Mutational analysis of a nanobody designed against an XRE family regulator

The starting design was a 113-residue nanobody, modelled against helices and neighbouring loops of an XRE family transcriptional regulator from Eubacterium. All structures and changes in binding described here were predicted by computation, and none was measured.

Target sequence: MFYYNIKESGKRIKELRKAKGLTQEKLSEKIGISCQGLKMIECGINGARIDTFVYLAEVLDTTIDYLVLGRSCMVIDDE

Starting nanobody: QVQLVESGGGLVQPGRSLRLSCAASGYTIRYAILAWYRQAPGKQRELVASIGISGSATYADSVKGRFTISRDNGKNTVYLQMNSLKPEDTAVYYCNVIGTDYWGQGTQVTVSS

The predicted pose of the binder on its target:
């Protein structure tokens, strides 16, 4: 069962940020939040707002579904 | 059952090119973020390149300008074109679906004169 786990979501954000070669400073700048705010999200201390997830998905070239729920493409392919 | 199968490795002289392929089965790559990693003997595995769902590519500094990652969702395959190969590119190359335990068995690339 998928649910929003803020710690696991933060880990996915951090992993993708590193895979894109972005520092926390650079990513926070691109998505319009403070660097400290991004640190708290990645560490799983704070959840992210919906609009923050929209910007994250765009910059990280992924889906909100993956960032929030950890759900990637296994079920969707059969559509 | 999910399976990733790398191919295209080999022994080549410096300055030559290789194209690696990673074919997925039991899993669609369409909405997945894909990466190539490499691991030389006695070293930690390192990220070489990644590609997002719209095709946005990112590269390690050591391979920028020489390597190109691409994806073909219709063939459920991700590629790594490696040009101007150097001895320091020698490693086992693995493909991975980022955020998952899905890894291939690896393909050996050896660059030596």
């Amino acid at each position: 069962m998928f649910y929003y786990n803020i710690k696991e979501s933060g880990k996915r954000i951090k992993e993708l940020r590193k895979a894109k070669g972005l520092t926390q400073e650079k990513l926070s700048e691109k998505i319009g939040i403070s660097c400290q705010g991004l640190k708290m999200i990645e560490c799983g201390i704070n959840g992210a707002r919906i609009d923050t997830f929209v910007y994250l998905a765009e910059v990280l070239d992924t889906t909100i579904d993956y960032l929030v729920l950890g759900r990637s493409c296994m079920v969707i392919d059969d559509e | 059952q999910v399976q990733l199968v790398e191919s295209g490795g080999g022994l080549v002289q410096p300055g030559r090119s290789l194209r690696l392929s990673c074919a997925a089965s039991g899993y669609t790559i369409r909405y997945a973020i894909l990466a190539w990693y490499r691991q030389a003997p006695g070293k930690q595995r390192e990220l070489v390149a990644s590609i997002g769902i719209s095709g946005s590519a990112t590269y390690a500094d050591s391979v920028k300008g020489r390597f190109t990652i691409s994806r073909d969702n219709g063939k459920n395959t991700v590629y790594l074109q490696m040009n101007s190969l150097k001895p320091e590119d020698t490693a086992v190359y693995y493909c991975n679906v980022i955020g998952t335990d899905y890894w291939g068995q690896g393909t050996q690339v050896t660059v030596s004169s």

Residues were numbered sequentially along each chain, without an antibody numbering scheme. In the nanobody's CDR2, I53, S54 and S56 hydrogen-bonded to target D61, S56 and T58 met target K20, and S50 bonded to the backbone of target A19. Framework L47 also rested on that alanine. In CDR1, I33 lay against target L16 and T62, while Y27 bonded to target S72 and covered C73 and M74. CDR3 reached target E15 through I98. Each step was built on, and compared with, the best design so far, termed the current lead.

1. The nanobody mutations T28E, I33V and S54R were together predicted to be strongly advantageous. Serine 54 had bonded only to target D61, whereas arginine formed salt bridges with target E58 and D61 and hydrogen bonds to the backbone of A57 and E58. V33 stayed on target L16 but left T62, and position 28 remained peripheral. A long cation plausibly suited this acidic patch, although its contribution was not isolated. This variant became the current lead.

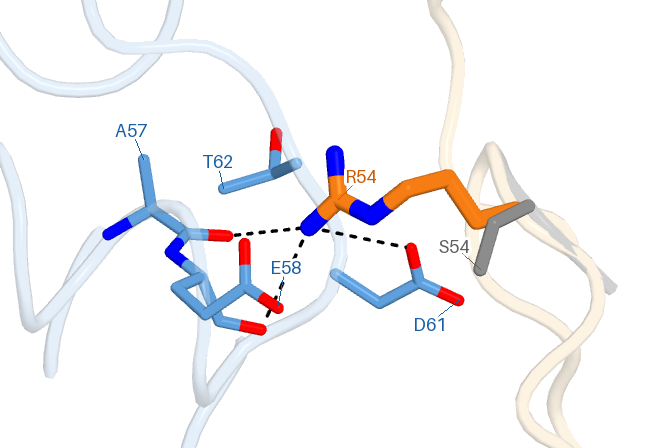
S54R beside target A57, E58, D61 and T62, with the old side chain in gray, the new one in orange and target residues in blue. Dashes in these pictures mark polar contacts in a single prediction; the description keeps to bonds found in a majority of the models.

2. With R54N and T58I, predicted affinity was much lower. No reliable binding pose emerged, so any explanation was an inference. A short, neutral asparagine could not reproduce the salt bridges to target E58 and D61, and isoleucine may have disturbed the packing on target K20.

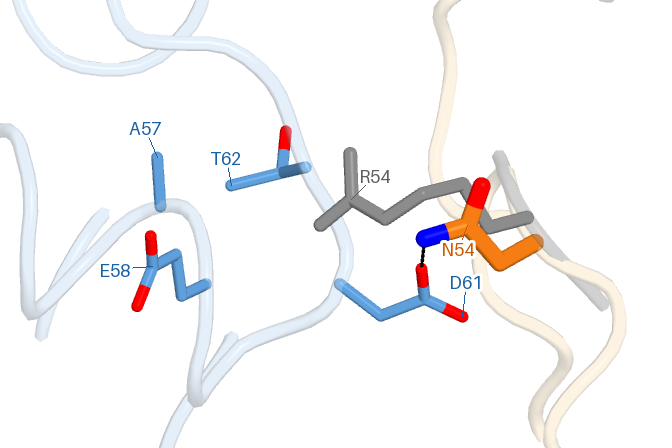
R54N near target A57, E58, D61 and T62.

3. The variant carrying S56Y, V97Y and T100M scored below the current lead. Y56 kept the backbone hydrogen bonds to target K20 and D61 but lost the serine's side-chain bond to K20. Y97 merely grazed target S72, whose bond to binder Y27 disappeared, and position 100 still made no stable contact. The added bulk apparently contributed little.

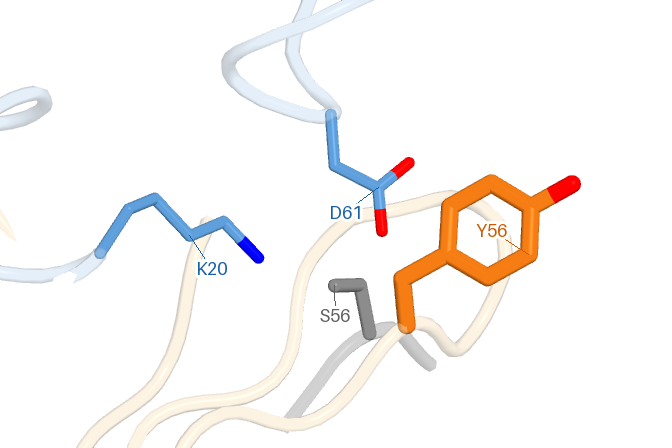
S56Y with target K20 and D61.

4. A32Y with I53H was predicted to be damaging. Where alanine had only brushed target S72, Y32 lay against target Y66 and R71 and bonded to the latter. H53 kept its backbone pairing with target D61, but its packing moved from D61 and T62 to T62 and T63. The nanobody shifted, losing bonds from its Y27 and G99 to target S72 and E15, which may have outweighed the gains.

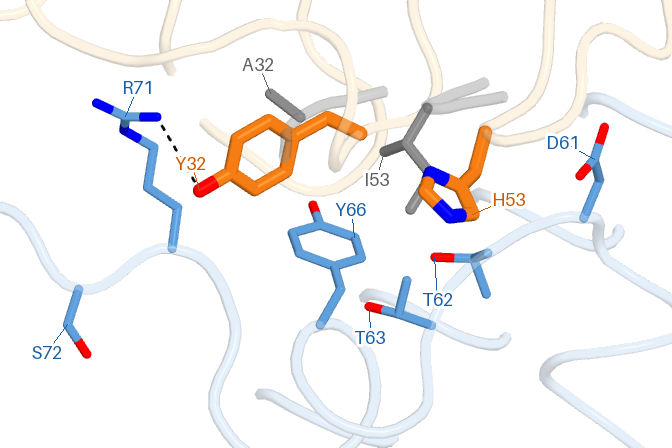
I53H and A32Y among target D61, T62, T63, Y66, R71 and S72.

5. After E28Q and S50G, the nanobody was predicted to bind far more weakly. It could not be placed with confidence. Since E28 had hardly engaged the target, the likelier cause was G50, which lacked the hydroxyl that had bonded to the backbone of target A19.

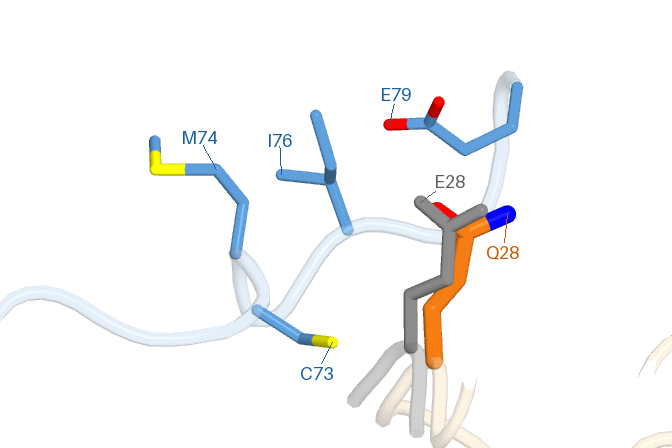
E28Q near target C73, M74, I76 and E79.

6. G26I, Y31F and G52V were jointly predicted to be severely deleterious. The resulting pose was uncertain. Binder Y31 had rested on target T63, while G26 had skirted target V75 and I76, and G52 target K20 and D61. Replacing glycines with branched residues could have crowded the interface or strained the loops, but the effects could not be separated.

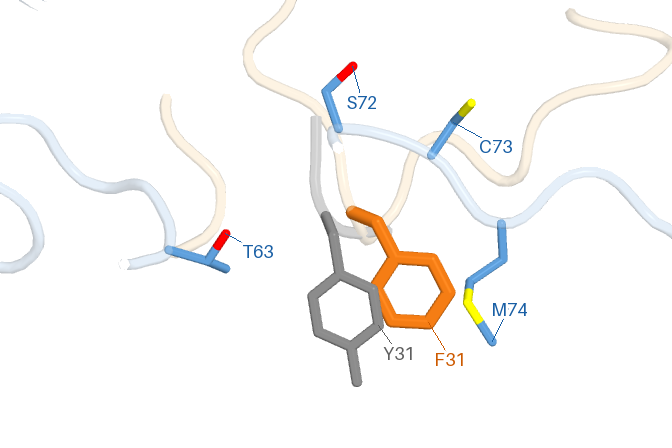
Y31F, laid onto the earlier design's pose, with target T63, S72, C73 and M74.

7. E28L and V33L lowered predicted affinity. L28 gained packing and a backbone hydrogen bond with target M74, and L33 reached target T62 as well as L16. However, binder I53 no longer packed against target D61, nor binder I98 against L16, suggesting that the new contacts came at the expense of existing ones.

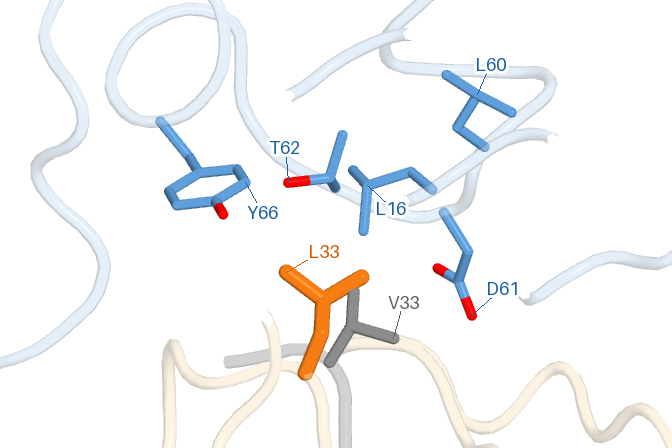
V33L among target L16, L60, D61, T62 and Y66.

8. The combination of E28K, R54E and S56N scored far below the current lead. No dependable complex was obtained. Reversing the charge at position 54 would have set a carboxylate beside target E58 and D61, making repulsion a reasonable explanation, though the other mutations may have contributed.

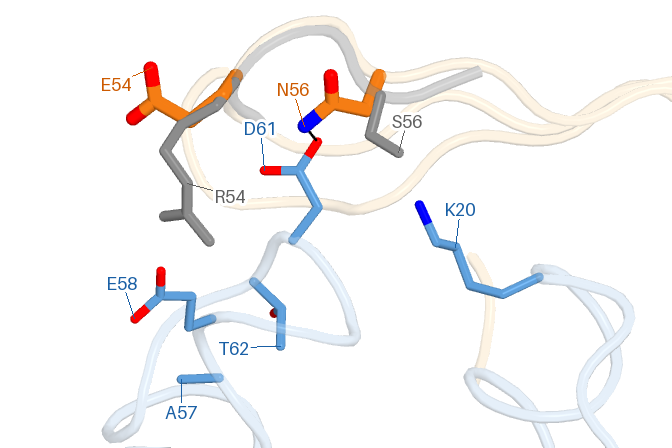
R54E and S56N with target K20, A57, E58, D61 and T62.

9. With E28W and S56Q, the design was predicted to bind more weakly. W28 exchanged glancing contacts with target C73 and M74 for packing on V75. Q56 retained a side-chain hydrogen bond to target K20 and its contacts with D61, but lost the backbone bond to K20. These modest differences did not clearly explain the result.

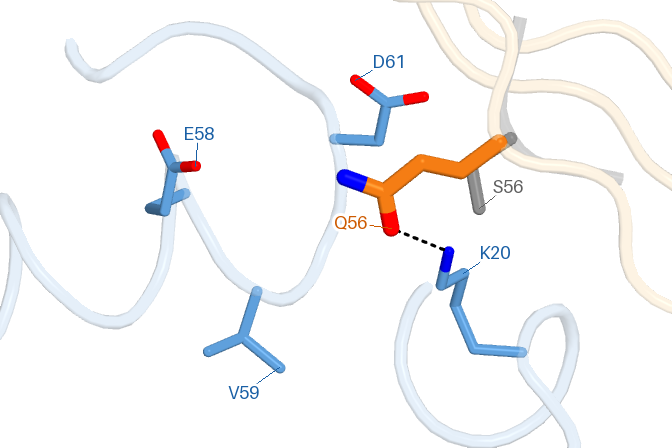
S56Q beside target K20, E58, V59 and D61.

10. Y27Q, S50R and V97L were predicted to be highly damaging as a set. The model did not settle on a pose. Arginine was probably too large for the place serine had occupied against target A19, and glutamine removed the ring that had lain on target C73. V97 had made no lasting contact.

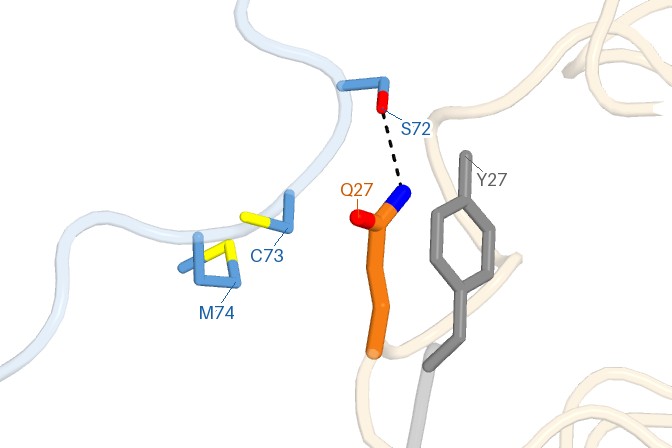
Y27Q with target S72, C73 and M74.

11. Predicted affinity was lower with E28D, V33T and S56L. D28 remained marginal, and T33 still met target L16, though it brought a polar hydroxyl to a hydrophobic contact. L56 preserved the backbone bonds but could not replace the serine's side-chain bond to target K20. Either change in polarity might have been responsible.

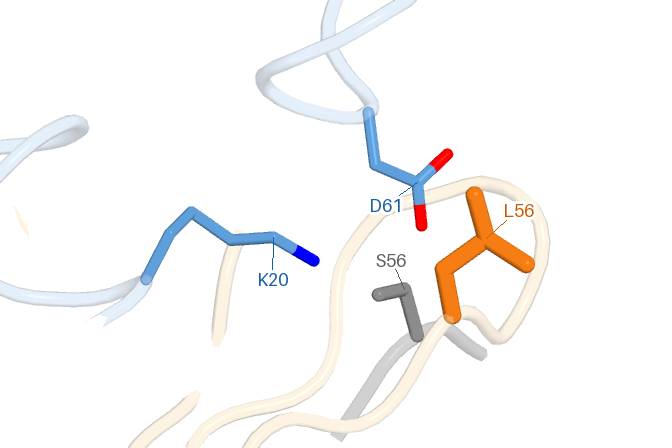
S56L beside target K20 and D61.

12. A32Y with R54K was predicted to be roughly neutral. Lysine kept the salt bridge to target E58 but lost that to D61, along with the bonds to the A57 and E58 backbone. Meanwhile, binder Y32 gained packing against target Y66, and binder Y102 engaged target R71. Gains and losses may have balanced, and the design from step 1 remained the current lead.

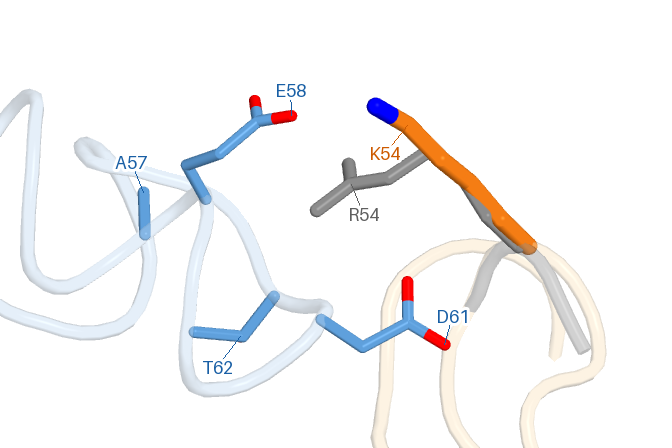
R54K near target A57, E58, D61 and T62.

13. A32L and I98V were together predicted to be beneficial. L32 lay against target Y66 and S72, where alanine had scarcely reached S72. V98 kept its contacts with target E15 and L16, adding packing on A19 and a backbone hydrogen bond to Y66, and binder V33 now met target T62. This closer fit apparently outweighed the loss of bonds from binder Y27 and G99 to target S72 and E15. Both mutations were carried forward.

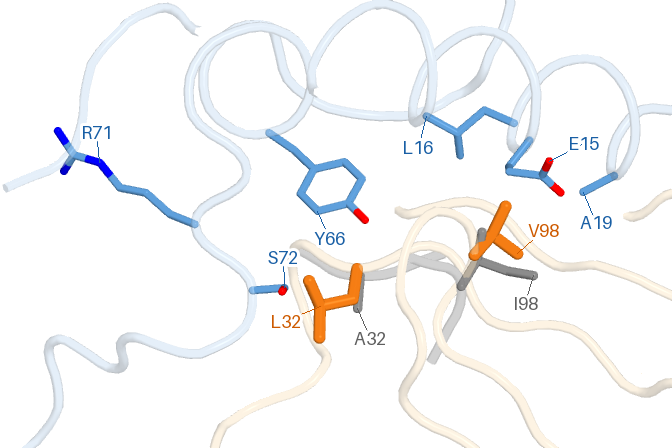
I98V and A32L among target E15, L16, A19, Y66, R71 and S72.

14. S50L and D101E gave a design that scored far below the current lead. L50 packed against target A19 and K20 but forfeited the hydrogen bond to the A19 backbone. Binder L32 also lost its packing on target Y66, and binder V98 on target E15 and A19. Because position 101 stayed clear of the interface, the bulkier leucine was the more probable cause.

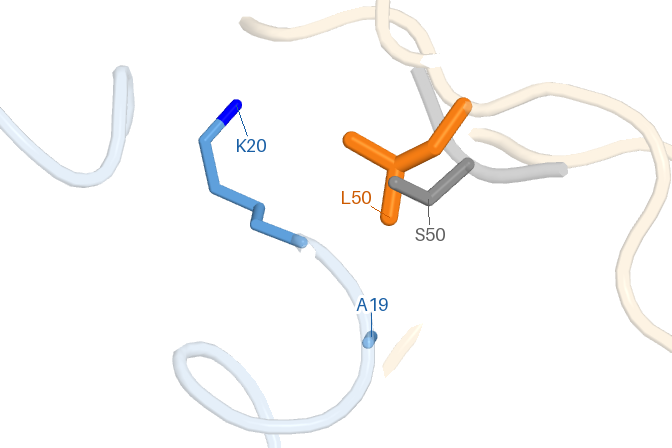
S50L with target A19 and K20.

15. With V33Y and S50Y, binding was predicted to be much weaker. No trustworthy pose was found. The small original side chains had fitted against target L16, T62 and A19, where there was presumably too little room for two aromatic rings.

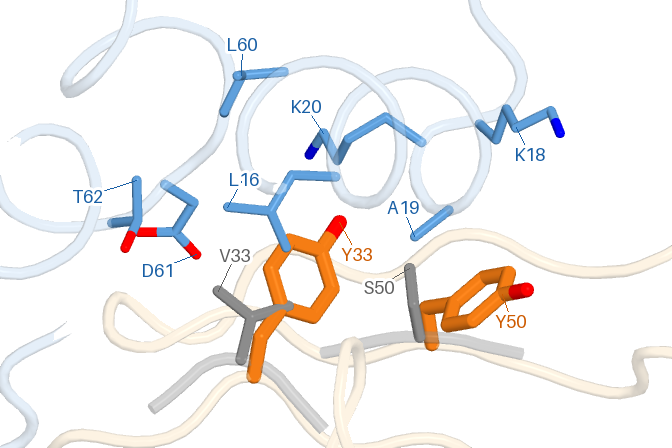
V33Y and S50Y among target L16, K18, A19, K20, L60, D61 and T62.

16. The Y27A and Y31N variant was predicted to bind more tightly. A27 kept contact with target C73 while giving up M74, and N31 settled against target T63, which the tyrosine had only skimmed in the current lead. Y27 had already lost its bond to target S72, so its ring may have become dispensable, but the contacts did not fully explain the gain. Both mutations were retained.

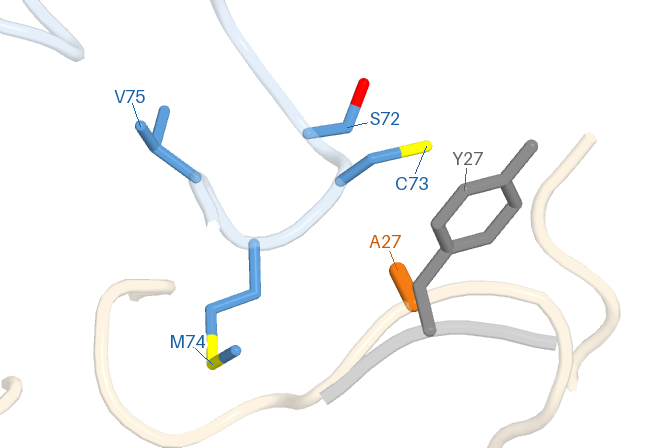
Y27A beside target S72, C73, M74 and V75.

17. G52H, I53Q and R54K were predicted to be strongly deleterious in combination. The binding mode became uncertain. All three altered the segment that held target D61. Since lysine had appeared in a neutral variant in step 12, suspicion fell mainly on the added bulk at position 52 or the loss of isoleucine packing against target D61 and T62.

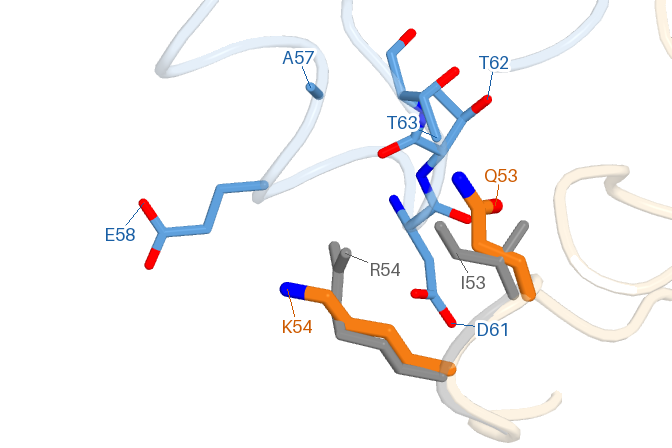
R54K and I53Q, laid onto the earlier design's pose, with target A57, E58, D61, T62 and T63.

The best design overall came from step 16 and carried Y27A, T28E, Y31N, A32L, I33V, S54R and I98V. Its predicted affinity was far higher than that of the starting nanobody, and its interface was modelled with confidence.

Final nanobody: QVQLVESGGGLVQPGRSLRLSCAASGAEIRNLVLAWYRQAPGKQRELVASIGIRGSATYADSVKGRFTISRDNGKNTVYLQMNSLKPEDTAVYYCNVVGTDYWGQGTQVTVSS

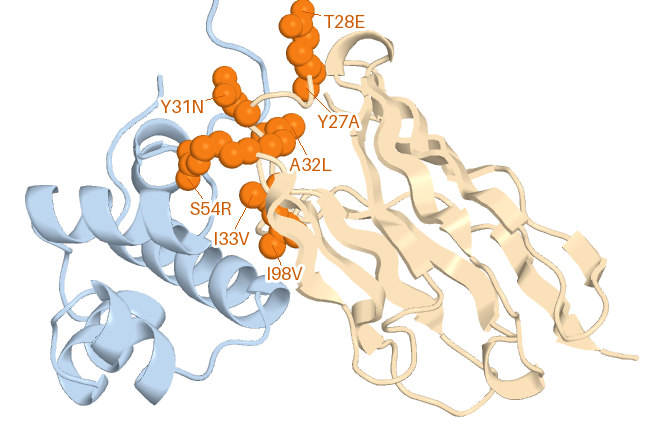
The final complex, with the target in pale blue, the nanobody in pale orange and side chains that differ from the start as orange spheres.

Because mutations were always tested in groups, the preferences of individual positions remained inferences. The predictions favored a binder whose CDR2 backbone, from I53 to S56, hydrogen-bonded to target D61, with a long cation at position 54, preferably arginine, facing target E58 and D61. They also favored serines at binder positions 50 and 56, bonding to the target's A19 backbone and K20. Around this polar anchor, moderately sized aliphatic residues fared best: binder V33 on target L16 and T62, L32 on target Y66 and S72, and V98 on target E15, L16 and A19. Binder positions 27 and 31 needed no aromatic ring, with alanine and asparagine sufficing against target C73 and T63. The predictions argued against removing or reversing the charge at position 54, replacing either serine, enlarging G52, or substituting a bulkier or more polar residue for V33.